The target is NADPH-dependent ferric-chelate reductase.

Target sequence: MNNAKSGFTLARRPLELRFRTLTLAAREWIAPDFVRVRLTGSDLAGFDSLGADDHMRLFFVDAPTDSVEELRAAPSREYTPLAWGEDWLDVEFAVHGDEGVAAPWAATAPLGSVVGVGGPRGSLVLEGEPDGWLLAGDETAIPAIRRFAARIPAGVPARIAIEVRGAEHELALDAPVPVEWIHRGGAPAGSVLTEFLGALAEADRPGEAPFVFVAAESSIVKPGRALLERWGVDTAQAIVKGYWKRGEAEYHAPH

Starting nanobody, numbered sequentially along the chain: QVQLVESGGGLVQTGDSLRLSCAASGRTDSIYFMGWFRQAPGKERELVAAILWSYGYAYYADFAKGRFTISRDNAKNMLYLRMSSLKPEDTAVYYCAALEKPSTFEGESDYNYWGQGTQVTVSS

Folding the sequences together gives this model.
Amino acid sequence: MNNAKSGFTLARRPLELRFRTLTLAAREWIAPDFVRVRLTGSDLAGFDSLGADDHMRLFFVDAPTDSVEELRAAPSREYTPLAWGEDWLDVEFAVHGDEGVAAPWAATAPLGSVVGVGGPRGSLVLEGEPDGWLLAGDETAIPAIRRFAARIPAGVPARIAIEVRGAEHELALDAPVPVEWIHRGGAPAGSVLTEFLGALAEADRPGEAPFVFVAAESSIVKPGRALLERWGVDTAQAIVKGYWKRGEAEYHAPH
Amino acid sequence: QVQLVESGGGLVQTGDSLRLSCAASGRTDSIYFMGWFRQAPGKERELVAAILWSYGYAYYADFAKGRFTISRDNAKNMLYLRMSSLKPEDTAVYYCAALEKPSTFEGESDYNYWGQGTQVTVSS
Repeated sequence: MNNAKSGFTLARRPLELRFRTLTLAAREWIAPDFVRVRLTGSDLAGFDSLGADDHMRLFFVDAPTDSVEELRAAPSREYTPLAWGEDWLDVEFAVHGDEGVAAPWAATAPLGSVVGVGGPRGSLVLEGEPDGWLLAGDETAIPAIRRFAARIPAGVPARIAIEVRGAEHELALDAPVPVEWIHRGGAPAGSVLTEFLGALAEADRPGEAPFVFVAAESSIVKPGRALLERWGVDTAQAIVKGYWKRGEAEYHAPH
Repeated sequence: QVQLVESGGGLVQTGDSLRLSCAASGRTDSIYFMGWFRQAPGKERELVAAILWSYGYAYYADFAKGRFTISRDNAKNMLYLRMSSLKPEDTAVYYCAALEKPSTFEGESDYNYWGQGTQVTVSS
């Protein structure tokens, strides 16, 4: 596949790395296992995130603290910034019943709880105009998918596929095409999304040189890369990542 | 609609333990949180503990930490509160509550359905 045919690039852009102390101001459950929180604080002045797949690190404490040192030492996990303003930041959490600290905190931390936020330290920015889009993932990829979907022009071929547990776990997502919701039921995470990706033939490719984003439980990486090969998509023009790993409470995806 | 029925209240002595139960029926598939509240005479209803119904993550008010345990049995649609090391100040009517679609879960106004309550009295 020749890069001269694609209408876009993925470019790394640095951001100023900052550690911020923020406060949990609000919580909203938007599906049975999916919660949106609003963090607030004046430390958000100058916060920015240039790429839809950006990650910042949240540091979770179980008791009030004034100590930045205690926050920096706390257990931490990576999350995608969803939306922000001058003094607020929204983050969405998938709640999978894992052994980690993040899901219990997102579900049950009292309003007013302090949280540390580090980064993002940099962005991978989609520059240009892809002639097609594939966005695929599980609940953990929904924030990135929301941000990518907002970039899709009307009339450009696109497919958006999201694996959730069942129909009652579908949620509102603004996009120029309907979301293809994939229900895993009791099956292992990623297994039904893997089947969906495997069933995509060359004729199913949106456009000639699409942008491809695939992110879910780490087992998705192999079928995601197989899709890139099948569609002739350069790996430098796609994002295929594991966002979490079954059985690993502190999984950290390679960047 | 969700119907909630508490049981297990009674008169006990300081230091005793007691287990409250709450049977949930009706449209229980829509429940996000369940909780125990209590109301002493002349006081506002206050949260004791809450549990995320699907995954079992629990929250406890400060006075309950270390003494009370909230738990659930999804298969039987049962909510429990095990109370130990009871004190006279734990005397109250205890209420089971269910919440369908929360922004918060700590206030009584957050909850959609309520039981009729069960009295717990702790004598000195």

All structures and binding effects here are model predictions, and experiments might show something different.

Round 1 tried L52K in the nanobody's CDR2, and predicted affinity fell sharply. Leu52 had rested against the target's Trp29, whereas with lysine the model found no reliable way to place the nanobody. A charged group was probably a poor fit beside that large aromatic side chain. The starting design remained the template.

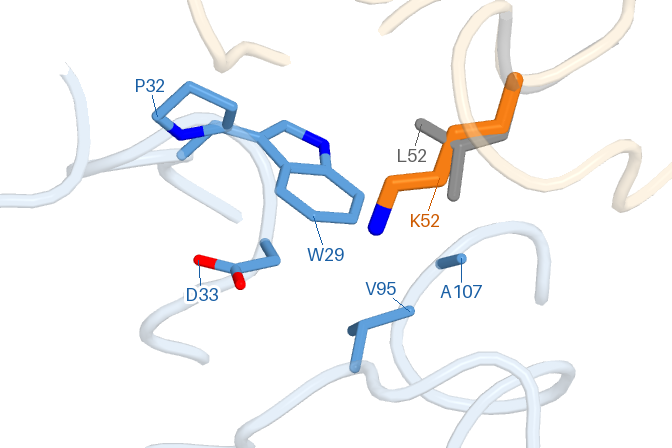
L52K, overlaid on the earlier pose near target Trp29 and Val95, with the old side chain gray, the new one orange and target residues blue. These views use one predicted model apiece and draw its polar contacts as dashes; a bond that most other predictions lack is treated as absent in the text.

Round 2 combined Y32H+L52F, which outperformed the starting design in silico. In CDR1, Tyr32 had lain against the target's Trp29, Ala31 and Pro32. Histidine gave up Ala31 but added a hydrogen bond to the Pro32 backbone. The larger Phe52 kept Trp29 and also reached target Val95, while the nanobody's Tyr55 lost touch with target Asp33. Either mutation could have supplied the gain, and both entered the template.

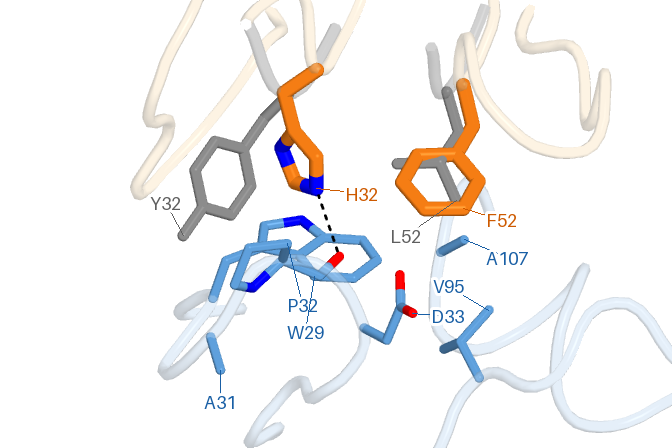
Y32H+L52F, with target Trp29, Ala31, Pro32 and Val95.

With Y57A in round 3, the nanobody became much less likely to bind, by the model. Tyr57 in CDR2 had covered the target's Val95, Ala103 and Pro104 and hydrogen-bonded to the backbone of Asp98. Alanine retained only Pro104. The nanobody's Tyr55 picked up Pro104 too, but lost a hydrogen bond to target Arg165. A methyl group apparently left too much of this nonpolar patch uncovered.

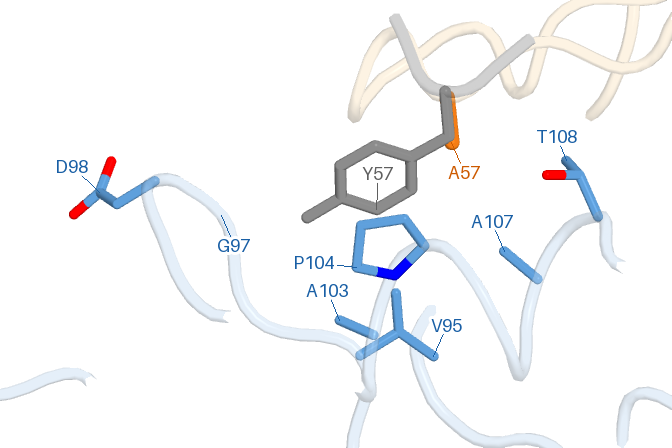
Y57A, with target Val95, Asp98, Ala103 and Pro104.

H32I, in round 4, was expected to reduce affinity. Isoleucine still touched the target's Trp29 and Pro32, but its hydrocarbon side chain could not replace histidine's hydrogen bond to the Pro32 backbone. This suggested that the polar contact mattered, and His32 stayed.

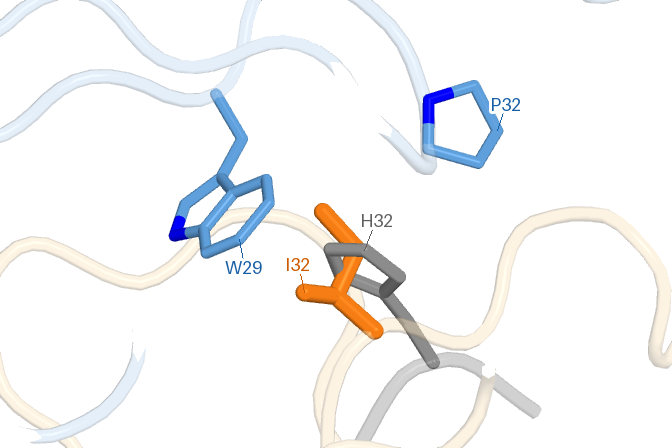
H32I beside target Trp29 and Pro32.

Round 5 made Y55F in CDR2, and the variant underperformed the template in silico. Both rings lay along the target's loop at Val95, His96 and Gly97, but removing the hydroxyl removed the hydrogen bond to target Arg165. That loss may have contributed, as may leaving a wholly nonpolar ring near a charged residue.

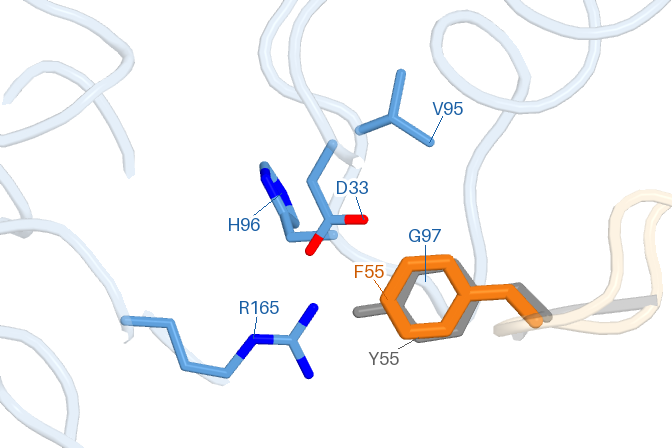
Y55F, with target Val95, His96, Gly97 and Arg165.

Predicted affinity rose in round 6 with S103G in CDR3. Ser103 had only grazed the target's Trp29, whereas glycine formed a backbone-to-backbone hydrogen bond with it. Trp29 lies in a strand, and glycine's small size and flexibility plausibly let the loop approach that strand's backbone. The gain came even though the nanobody's Tyr55 lost its bond to target Arg165. Gly103 joined the template.

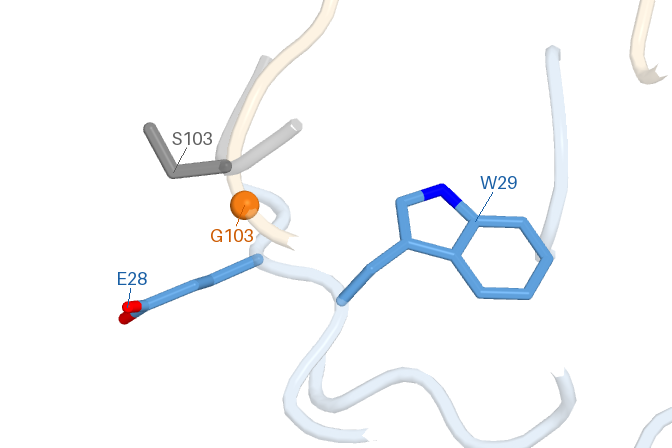
S103G next to target Glu28 and Trp29.

Round 7 paired Y55G+E106L, which was expected to reduce affinity greatly. Tyr55 had lain along target residues Val95 to Gly97, now with a hydrogen bond to the His96 backbone, and Glu106 in CDR3 had formed a salt bridge with target Arg27. Neither replacement kept a steady contact, and the nanobody's Phe105 also came away from target Arg27 and Thr108. This round alone could not divide the blame between the two mutations.

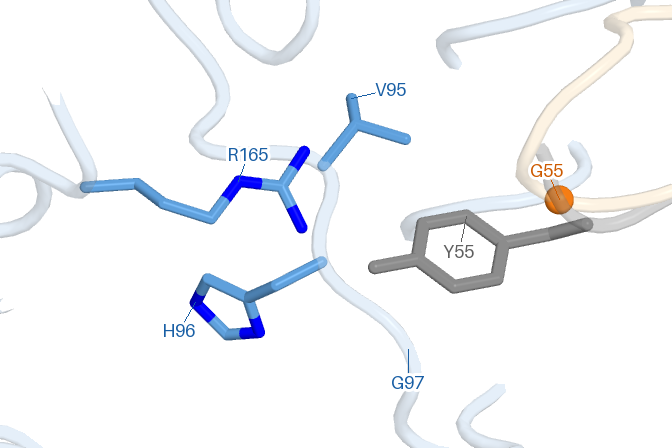
The Y55G mutation of this pair, with target Val95, His96, Gly97 and Arg165.

Y59F, in round 8, left predicted affinity essentially unchanged. Phenylalanine sat against the target's Thr108 and Pro110 just as this CDR2 tyrosine had, and the bond between nanobody Tyr55 and target Arg165 reappeared. The hydroxyl at position 59 seemed dispensable, but with nothing gained the template kept Tyr59.

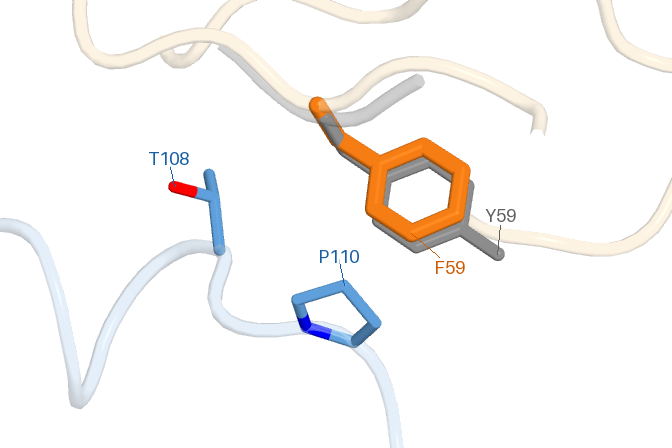
Y59F against target Thr108 and Pro110.

Round 9 tested E106G, and predicted affinity dropped steeply. Glycine lost the salt bridge to target Arg27 and made no lasting contact in its place, and the return of the nanobody's Tyr55 bond to target Arg165 did not compensate. Both variants lacking Glu106 had now fared badly, which pointed to a need for negative charge opposite Arg27 and could account for much of round 7.

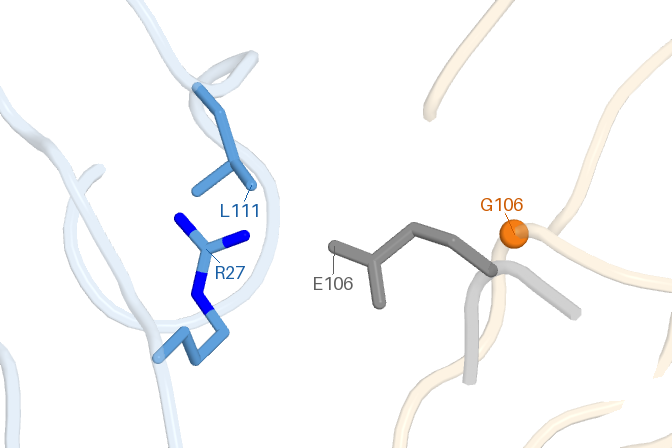
E106G, with target Arg27 and Leu111.

In round 10, F105V made binding far less likely, by the model. Phe105 in CDR3 had spanned the target's Arg27 and Thr108, and with valine no dependable pose emerged. An aromatic face can lie against an arginine side chain, and the short, branched valine probably could not fill the same space.

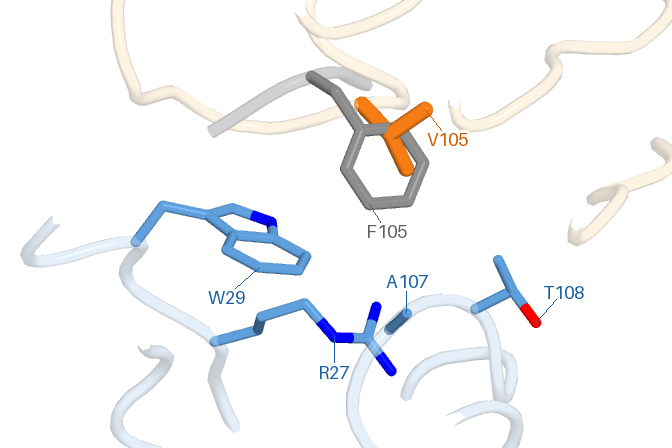
F105V, with target Arg27, Trp29, Ala107 and Thr108.

Y55K, in round 11, was expected to enhance affinity. Tyrosine's packing along target Val95, His96 and Gly97 and its bond to the His96 backbone disappeared, and lysine merely brushed Gly97. The contacts did not explain the improvement. Since phenylalanine had done worse than tyrosine here, the position may simply suit a polar side chain, with no need for a ring or a particular hydrogen bond. Lys55 was carried into the template.

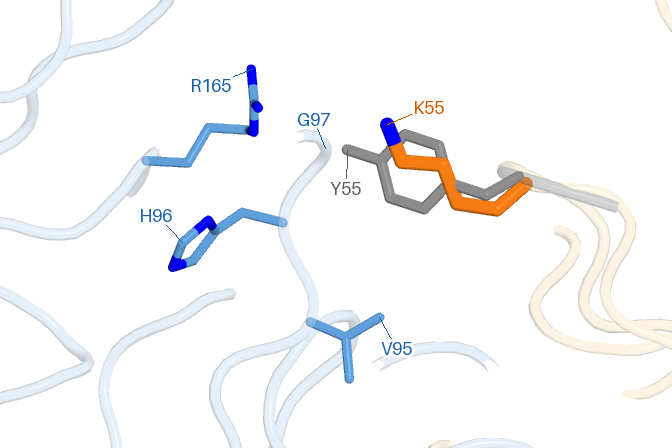
Y55K, with target Val95, His96, Gly97 and Arg165.

Round 12 introduced Y59P, which underperformed by a wide margin in silico. Proline kept target Thr108 but no longer reached Pro110, and the damage spread. The nanobody lost the backbone hydrogen bonds from its Ala58 to target Thr108 and from its Gly103 to target Trp29, along with the contact between its Phe105 and target Arg27. Beyond removing the aromatic ring, proline may have distorted the backbone and shifted the whole fit.

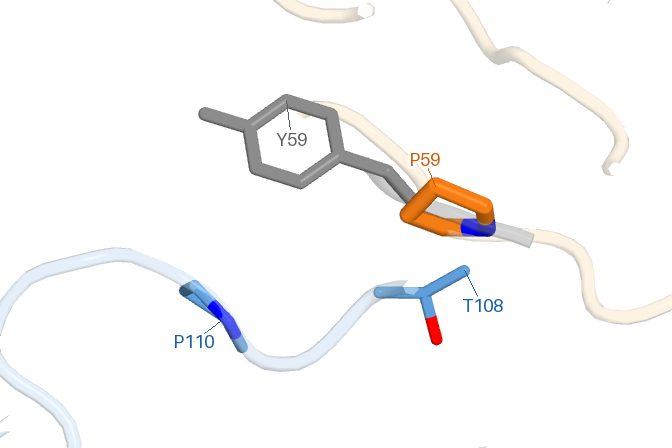
Y59P beside target Thr108 and Pro110.

F52V+Y57H followed in round 13, and predicted affinity fell a long way. Val52 held on to target Trp29 but lost the Val95 contact that phenylalanine had made. His57 touched the same helical target residues as tyrosine, namely Ala103, Pro104 and Ala107, while the nanobody's His32 lost its packing against target Pro32. The shorter reach at position 52, the smaller and more polar ring at 57, or both could have been responsible.

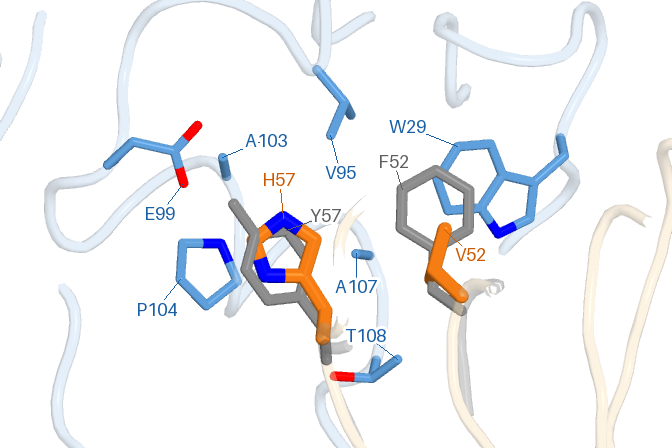
F52V+Y57H, with target Trp29, Val95, Ala103, Pro104 and Ala107.

Round 14 brought A58N in CDR2, leaving the nanobody less likely to bind, by the model. Alanine and asparagine made the same backbone hydrogen bond to target Thr108, so the contacts offered no clear reason for the decline. The larger, polar side chain added no interaction, and Ala58 was retained.

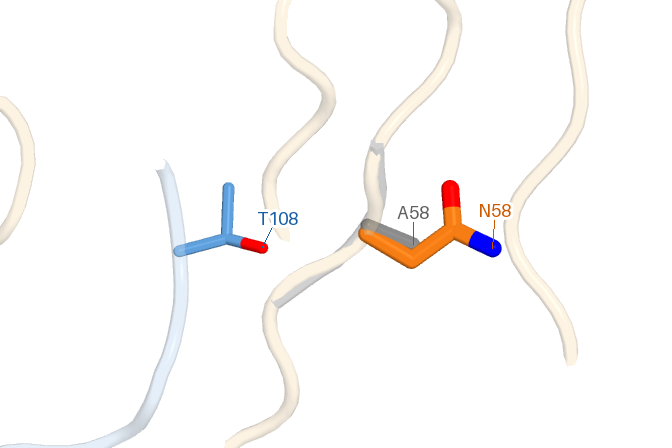
A58N near target Thr108.

Y59S, in round 15, was expected to reduce affinity substantially. Serine still touched target Thr108 and gained a hydrogen bond to its backbone, but lost Pro110. Elsewhere, the nanobody's Tyr57 slipped off target Ala107 and its Glu106 picked up target Leu111. Read alongside phenylalanine and proline, this suggested that position 59 needed an aromatic ring reaching Pro110, for which a new hydrogen bond was no substitute.

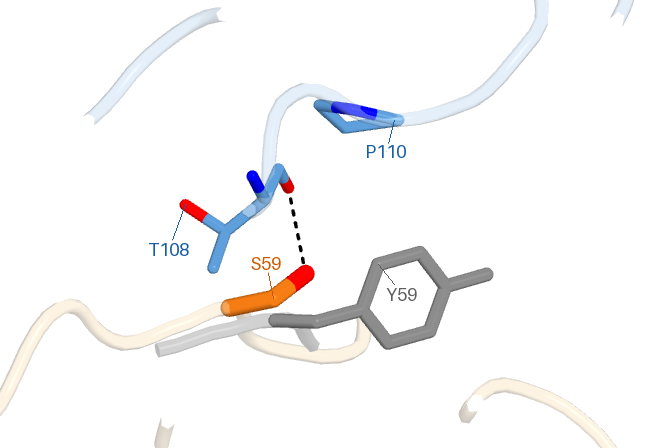
Y59S with target Thr108 and Pro110.

The best design overall was the template from round 11, carrying Y32H+L52F+Y55K+S103G. It far outperformed the starting nanobody in silico, and its interface was predicted with confidence.

Final sequence: QVQLVESGGGLVQTGDSLRLSCAASGRTDSIHFMGWFRQAPGKERELVAAIFWSKGYAYYADFAKGRFTISRDNAKNMLYLRMSSLKPEDTAVYYCAALEKPGTFEGESDYNYWGQGTQVTVSS

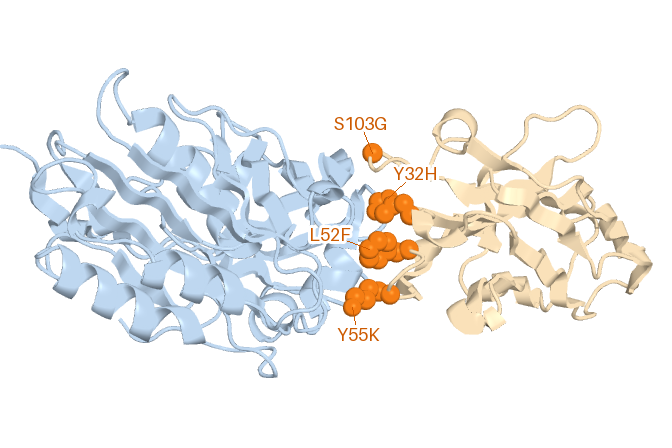
The final complex, with the target pale blue, the nanobody pale orange and the side chains that differ from the start as orange spheres.

The predictions favored a binder that surrounded the target's Trp29, here with His32, Phe33, Phe52 and Pro102. Within that group they preferred histidine at 32, able to hydrogen-bond to the target's Pro32 backbone, and a large nonpolar side chain at 52, although phenylalanine was never tested alone. Glycine at binder position 103 added a backbone bond to Trp29. Target Arg27 called for an acidic partner at 106 and an aromatic one at 105. In CDR2, the model favored tyrosine at 57 over the target's Ala103, Pro104 and Ala107, alanine at 58 with its backbone bonded to Thr108, and tyrosine or phenylalanine at 59 across Thr108 and Pro110. Lysine was preferred at 55 despite making little contact.

The changes to avoid, by the same predictions, were lysine at binder position 52, small residues in place of the rings at 57, 59 and 105, proline at 59, and loss of the charge at 106. Isoleucine at 32, phenylalanine at 55 and asparagine at 58 carried smaller penalties.